# Fitting a minibinder to a peptide ABC transporter ATP-binding protein

The surface in question is a patch of helices, loops and strands where hydrophobic side chains lie among polar and charged ones. It belongs to a peptide ABC transporter ATP-binding protein from Lachnospiraceae, and the sequence shown may be a single domain.

Target sequence: MKDDLCILSGQEINKVYRSGNEEINIYNNFKFNLNKSEKVAILGPSGCGKSTLLNILSGIDKPDSGKVIYKGKNIFELTDNEMSDIRINNFGFIFQDFHLIPTLSVIDNILIPLVGAGKEYQIDDVINLCERLGLENRLYHLPHQLSGGEKQRVSIARALVNHPDVIFSDEATGNLDYKNSIQVMDMLVSCCSEYEATLVFVTHDNSLIHYADRIVNINAEADNV

Starting binder, 63 residues: DKRRRALLKFVRYIKRKLKEQAKESGDDDGDELFERTAKALRKAFPFFPKSDREMALDVFLED

A model of the two together, with the target as the first chain:
């Protein structure tokens, strides 16, 4: 197998949604492998559990059983502090709704992961990242002064500022029109390649799958690979 | 520890900017801005330890 290339591996993941007396199996012995520098699309209809999978793979949520191996460690055996250190230093997150802090400027929003990590940083490196994303004239603007496409580019900068190993992107273009969606995806993929970050993105939009090296369909019947 | 102090300083900075912006925007816009900021604080920081996130939110919600 590709042990030296695999950066993240979900193994025998089981997850059940519970609502009252009902239980719905979302994942049944699900397996997911992610290689360094790979770009993977997770495709499926709205409400099929795509965000739940991202949350499990990133350690935000726990599965009912199974494990996620990141750099030889089962992340579900880590303490909350240990897992949070991985998320702050090694993972990046991009959200459909941006989740920018509305009282902070563009540059201050992007700095959040560096502040959280308590790391020394060079401001010129952060400014260069902003310029790469076309934000050089927006550094001191507030989120309400930005278009949806600009907000998402701020989110991309925030996700990359700590030079993560893996970026988890949850419907990053879902609130954008087509032209802005293409621009955002072009920049995301290009920046991930430049920063040597592995990308996992979830989407329901089939027009975006060409950005990925590999596609994982959610709710497809179990097929042997 | 050093990370917690930095986070507290950052949260206090956010509160100060919120107060400045609410004063410029008026009462109704300020209340909405406060609620949106609180929601963003809960969701934008999946990478902090849970205890630090809850402490930061408690500090933000004081007063």

Every structure here is predicted, and every binding outcome is computed from those structures rather than measured. Each variant is built on, and compared with, the best design so far: the incumbent. The starting binder has no reliable placement on the target.

## 1. L41V

Could you tell me whether L41V improves predicted affinity? No, it holds about steady.

Valine shortens a hydrophobic side chain in the binder's second helix. Neither version docks convincingly, so there are no contacts to interpret, and Leu41 stays.

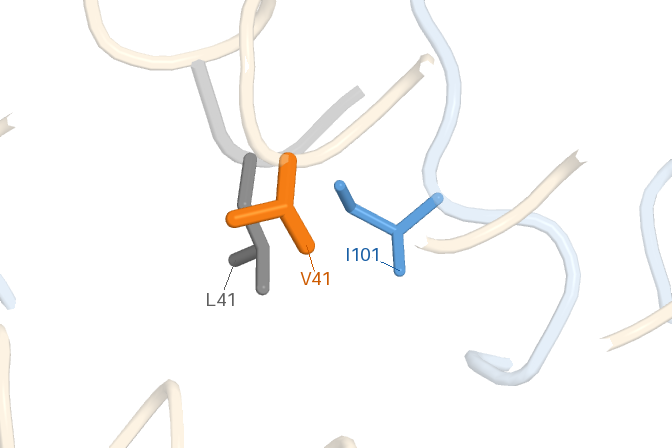
L41V near target Ile101, with the old side chain gray, the new one orange and target residues blue. Throughout, dashed lines are the polar contacts of just the one model drawn; only those that persist from model to model count as bonds in the text.

## 2. P49S

Does P49S bind more poorly in the model, as a colleague supposes? No, predicted binding is stronger.

The binder now takes a definite position. In its loop, Ser49 rests against target Asp80 and makes a backbone hydrogen bond to target Ser84. Replacing proline frees a backbone NH and adds a small polar group, which may suit this polar edge. P49S is carried forward.

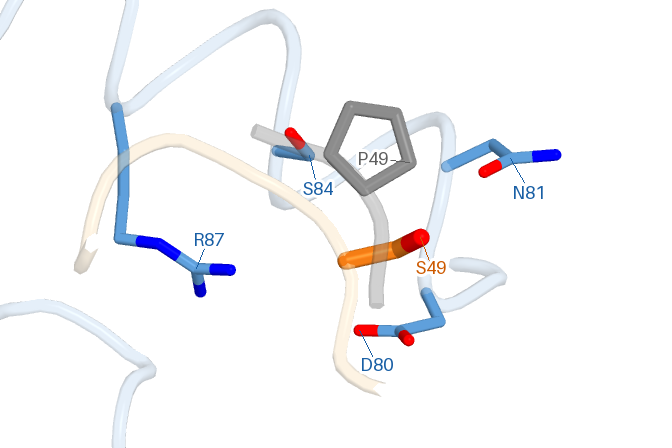
P49S with target Asp80, Asn81, Ser84 and Arg87.

## 3. R3E

What is the net effect of R3E? A net loss in predicted binding.

Arg3, in the binder's first helix, forms a salt bridge with target Asp85, hydrogen-bonds to target Asn81 and leans on target Ile88. With glutamate, the docking becomes uncertain again. A negative charge beside Asp85 is probably repelled, and Arg3 stays.

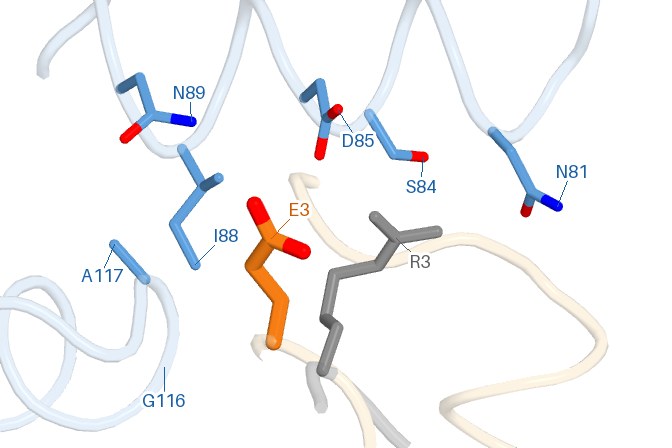
R3E with nearby target residues, including Asn81, Asp85 and Ile88.

## 4. P46Q

Would you keep the P46Q variant or drop it? Keep it; modelled binding improves.

In the binder's second helix, Pro46 touches target Ile60, Phe93 and Phe95. Glutamine retains only Ile60 of these, along with the backbone hydrogen bond to target Arg87. Contacts shift elsewhere: binder Phe47 gains a backbone bond to Arg87 and binder Lys43 reaches Phe95, while binder Tyr13, Thr37 and Phe45 lose contacts. Removing proline may let the helix end settle better. This variant becomes the incumbent.

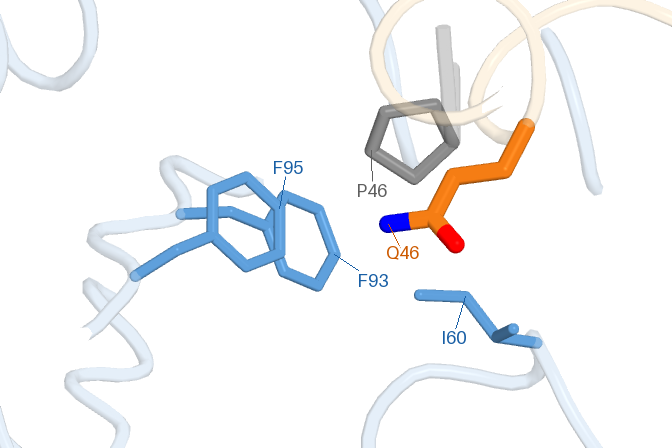
P46Q with target Ile60, Phe93 and Phe95.

## 5. S49L

Would dropping S49L mean missing a better binder? No, predicted binding declines sharply.

Leucine still touches target Asp80 and Asn81, but loses serine's hydrogen bonds to target Asn81 and Ser84. The binder's neighboring Phe47 and Phe48 lose backbone bonds too. A bulky hydrophobic group seems to unseat the loop from this polar edge, so Ser49 stays.

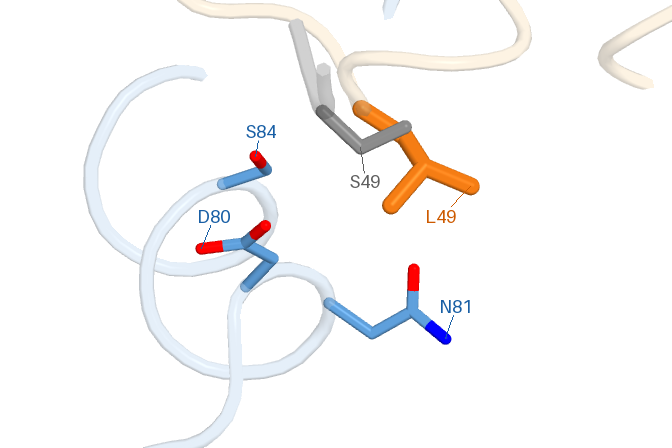
S49L with target Asp80, Asn81 and Ser84.

## 6. R3N and L33W

Do R3N and L33W together improve predicted affinity? No, it drops steeply.

Binder Asn3 trades the salt bridge with target Asp85 for a hydrogen bond and lets go of target Ile88 and Gly116. In the binder's second helix, Trp33 meets target Pro102 and Thr103 as leucine does, but binder Gln21 loses its hold on Thr103. The large ring may crowd that loop, although the blame cannot be divided between the mutations. Neither is kept.

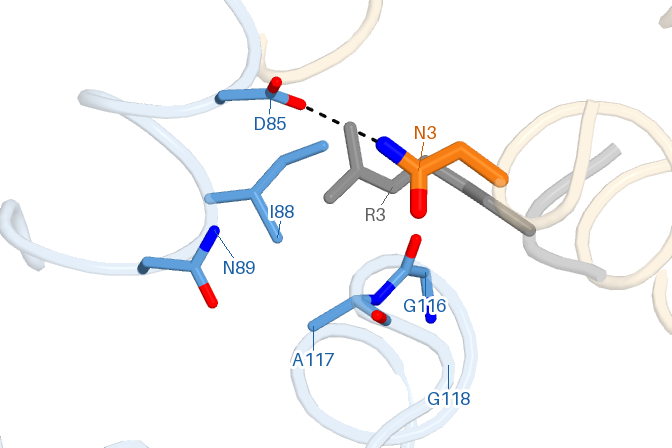
R3N with nearby target residues, including Asp85, Ile88 and Gly116.

## 7. F10L

Is my colleague right to expect weaker binding from F10L? No, predicted binding is far stronger.

Phe10, in the binder's first helix, contacts target Leu104, Ile112 and Val115, whereas leucine contacts only Ile112. Yet binder Ala40 now reaches target His99, and binder Phe47 reaches target Pro113. The smaller side chain may let both helices seat better, so a residue that touches less can still serve the whole interface. F10L joins the incumbent.

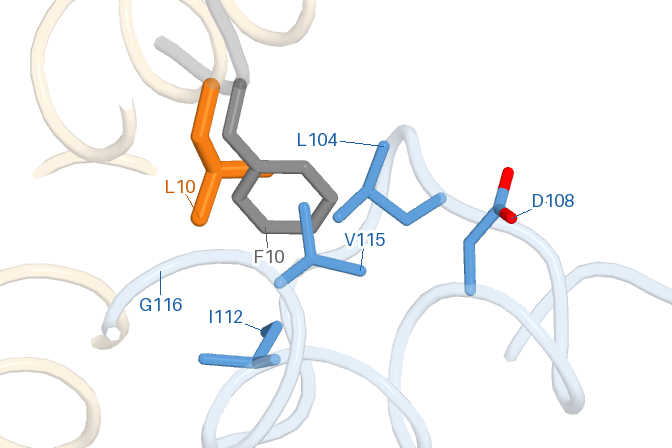
F10L with nearby target residues, including Leu104, Ile112 and Val115.

## 8. T37V

What does T37V do to binding overall? It brings a net loss in the model.

In the binder's second helix, valine sits against target Pro102 just as threonine does, but binder Leu33 slips off that proline. Swapping a hydroxyl for a methyl may nudge the helix, though the contacts offer little explanation. Thr37 stays.

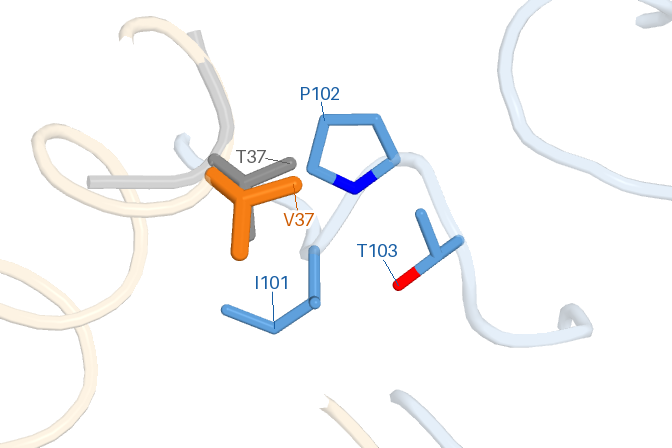
T37V with target Ile101, Pro102 and Thr103.

## 9. F45Y

Should F45Y be kept or dropped? Drop it; predicted binding suffers badly.

Phe45, in the binder's second helix, lies against target Ile112. Tyrosine finds no stable contact, and binder Arg3 and Phe47 lose target Ala117 and Pro113, respectively. The added hydroxyl probably lacks room or a partner in these hydrophobic surroundings.

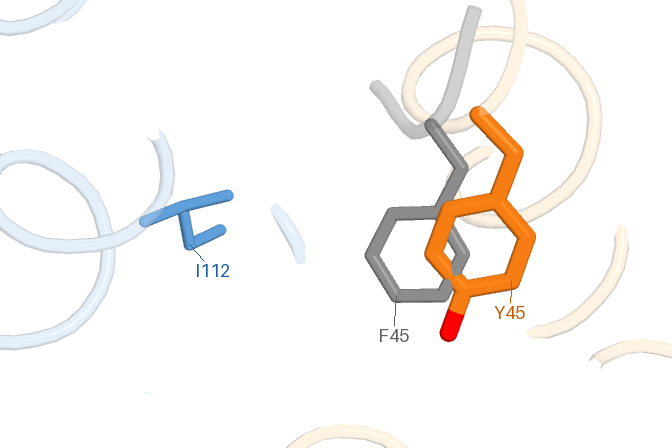
F45Y with target Ile112.

## 10. K43E and Q46V

If I pass over K43E with Q46V, do I miss a better binder? No, the variant is predicted to bind about the same.

Both lie in the binder's second helix. Glu43 keeps lysine's contact with target His99 and adds a hydrogen bond to it. Val46, like glutamine, touches target Ile60 and bonds to target Arg87 through the backbone. Both positions look tolerant, unless opposing effects cancel. The incumbent stands.

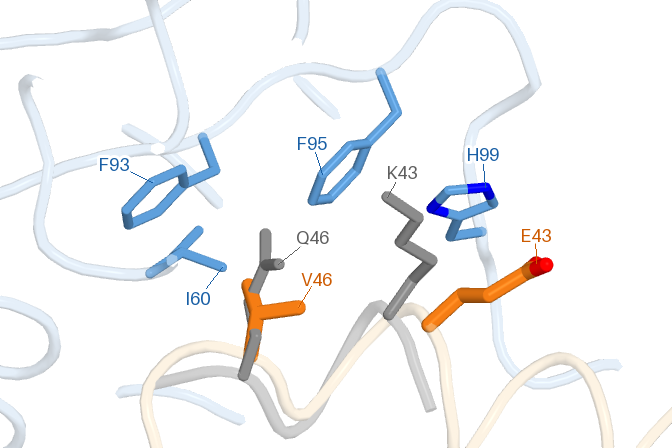
K43E and Q46V with target Ile60, Phe93, Phe95 and His99.

## 11. I14A and F48S

Can you say whether I14A with F48S raises predicted affinity? No, affinity drops.

Ile14, in the binder's first helix, nestles against target Ile101 and Leu104, which alanine only grazes. In the binder's loop, Ser48 keeps the backbone bond to target Arg87 but gives up phenylalanine's contacts with target Ile88 and Gly116. Either loss of hydrophobic bulk could explain the result, and both mutations are discarded.

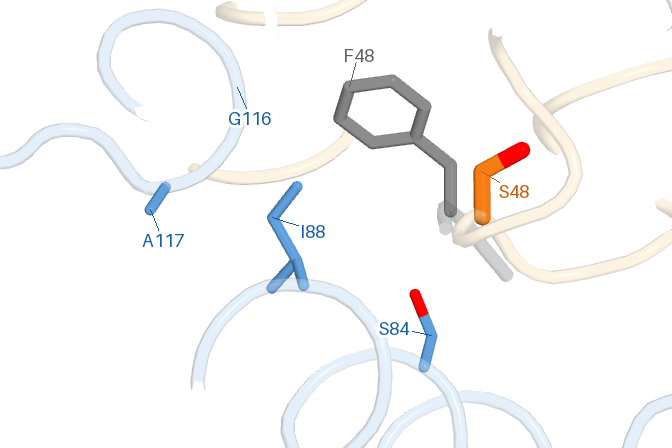
F48S with target Ser84, Ile88, Gly116 and Ala117.

## 12. A44Q and F48Y

Is it true, as my colleague thinks, that A44Q with F48Y binds more poorly? No, it binds more strongly in the model.

Binder Tyr48 preserves the contacts with target Ile88 and Gly116 and adds a hydrogen bond to the Gly116 backbone, though its backbone bond to target Arg87 goes. Gln44, in the binder's second helix, only brushes the target, as alanine does. Binder Phe47 gains target Ile60 and Phe95. Tyrosine's new bond is a plausible cause, but neither mutation is tested alone. Both are carried forward.

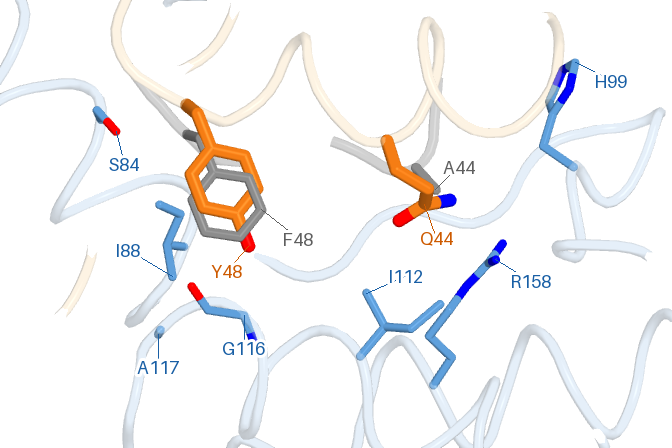
A44Q and F48Y with nearby target residues, including Ile88, His99 and Gly116.

## 13. L7D

What is the net effect of L7D? A large loss in predicted binding.

Leu7, in the binder's first helix, only skims target Gly116, and aspartate only skims Val115 and Gly116. Elsewhere, binder Arg3 loses target Ile88 and binder Leu33 loses target Pro102. Direct contacts explain little; a charge here may be poorly solvated or disturb the binder's own fold. Leu7 stays.

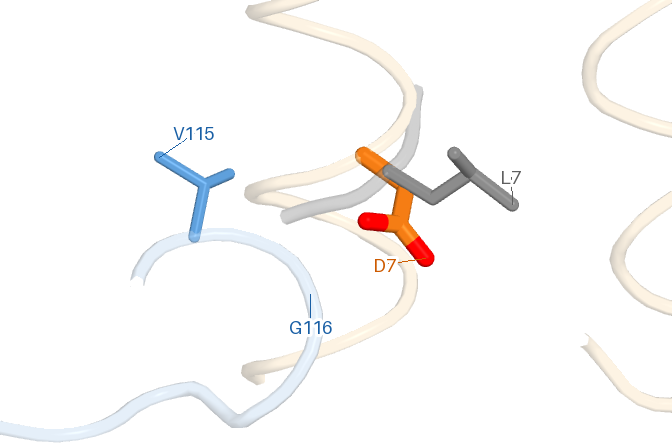
L7D with target Val115 and Gly116.

## 14. R3V

Would you keep R3V or drop it? Either way, predicted binding hardly shifts.

Binder Val3 retains target Ala117 but gives up target Ile88 and the salt bridge with target Asp85, while binder Ala40 and Tyr48 regain contacts. The bridge therefore appears dispensable in this incumbent, which suggests that glutamate's earlier cost owes more to repulsion. Arg3 remains.

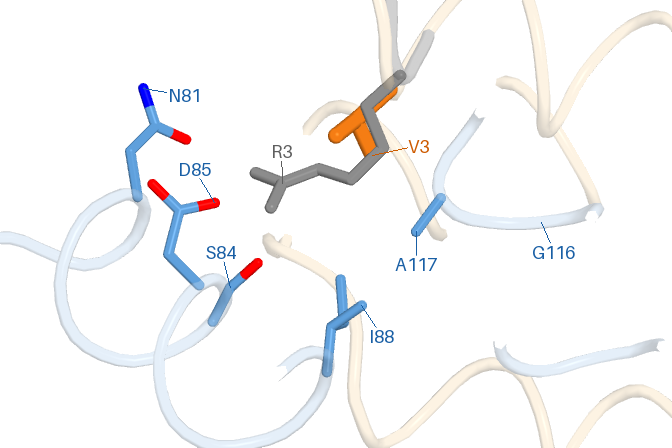
R3V with nearby target residues, including Asp85, Ile88 and Ala117.

## 15. K43I

Would leaving out K43I cost me a better binder? No, modelled binding is about equal.

At binder position 43, isoleucine touches target Phe95 and His99 just as lysine does. Lysine's carbon chain probably matters more than its charge, in keeping with the glutamate variant. The incumbent is unchanged.

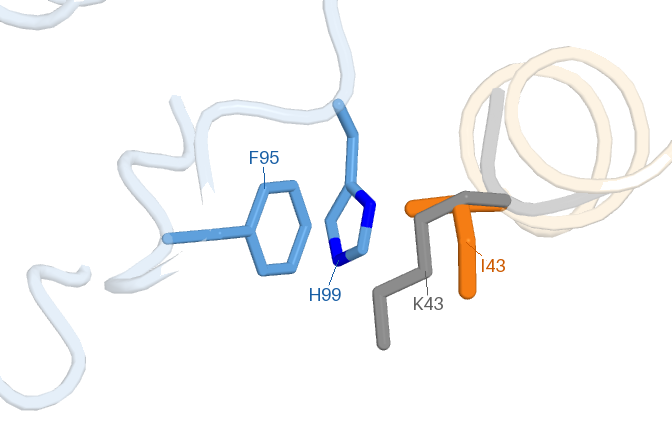
K43I with target Phe95 and His99.

## 16. A6E

Could you tell me whether A6E improves predicted affinity? No, it stays about level.

Ala6, in the binder's first helix, lies loosely beside the target stretch from Val115 to Gly118, and glutamate merely grazes Val115. Binder Arg3 and Tyr48 gain hydrogen bonds without clear benefit. The side chain can probably point into solvent. Ala6 stays.

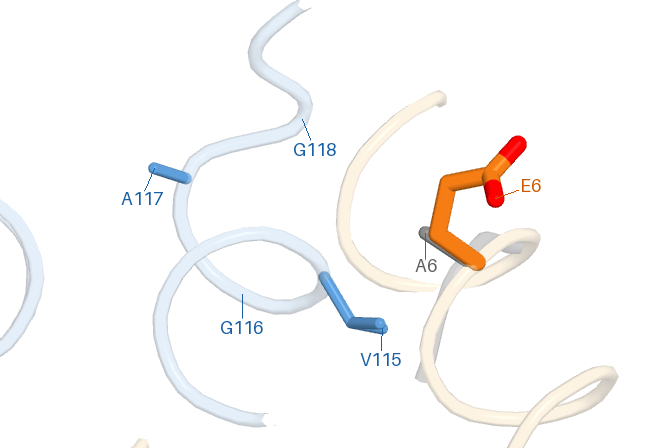
A6E with target Val115, Gly116, Ala117 and Gly118.

## What this target wants

The best design is variant 12, carrying F10L, A44Q, P46Q, F48Y and P49S. Its predicted binding far exceeds that of the start, and its interface is modelled with confidence.

Final binder: DKRRRALLKLVRYIKRKLKEQAKESGDDDGDELFERTAKALRKQFQFYSKSDREMALDVFLED

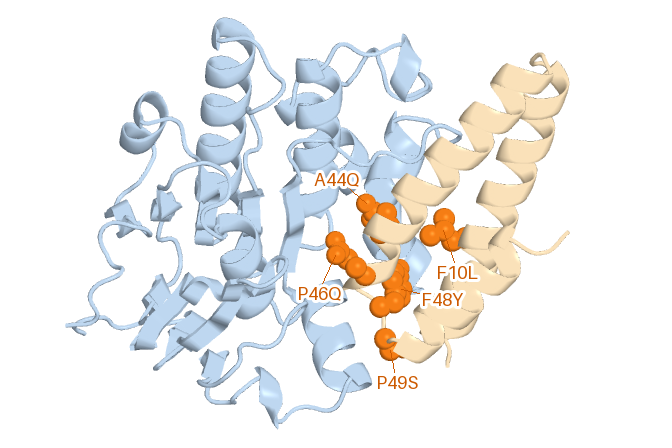
The whole final complex, with the target pale blue, the binder pale orange and side chains that differ from the start as orange spheres.

The predictions favor hydrophobic coverage of the target stretch from Ile101 to Leu104, supplied by binder Tyr13, Ile14, Leu18, Leu33, Ala40 and Leu41, alongside Thr37. Hydrogen bonds join binder Tyr13 to target Asp108 and binder Gln21 to target Thr103. Near target Val115, leucine is preferred to phenylalanine at binder position 10.

Around the binder's loop, Phe47 covers target Ile60, Arg87, Phe93 and Phe95. The models favor an aromatic ring at binder position 48, with tyrosine able to bond to target Gly116, and a small polar serine at 49 beside target Asp80 and Asn81. Binder positions 6 and 43 look permissive, and position 3 accepts arginine or valine.

In the binder, the predictions argue against proline at 46 or 49, leucine at 49, valine at 37, tyrosine at 45, and the acidic side chains tried at 3 and 7. They also disfavor shrinking 14 and 48 together, and pairing Asn3 with Trp33.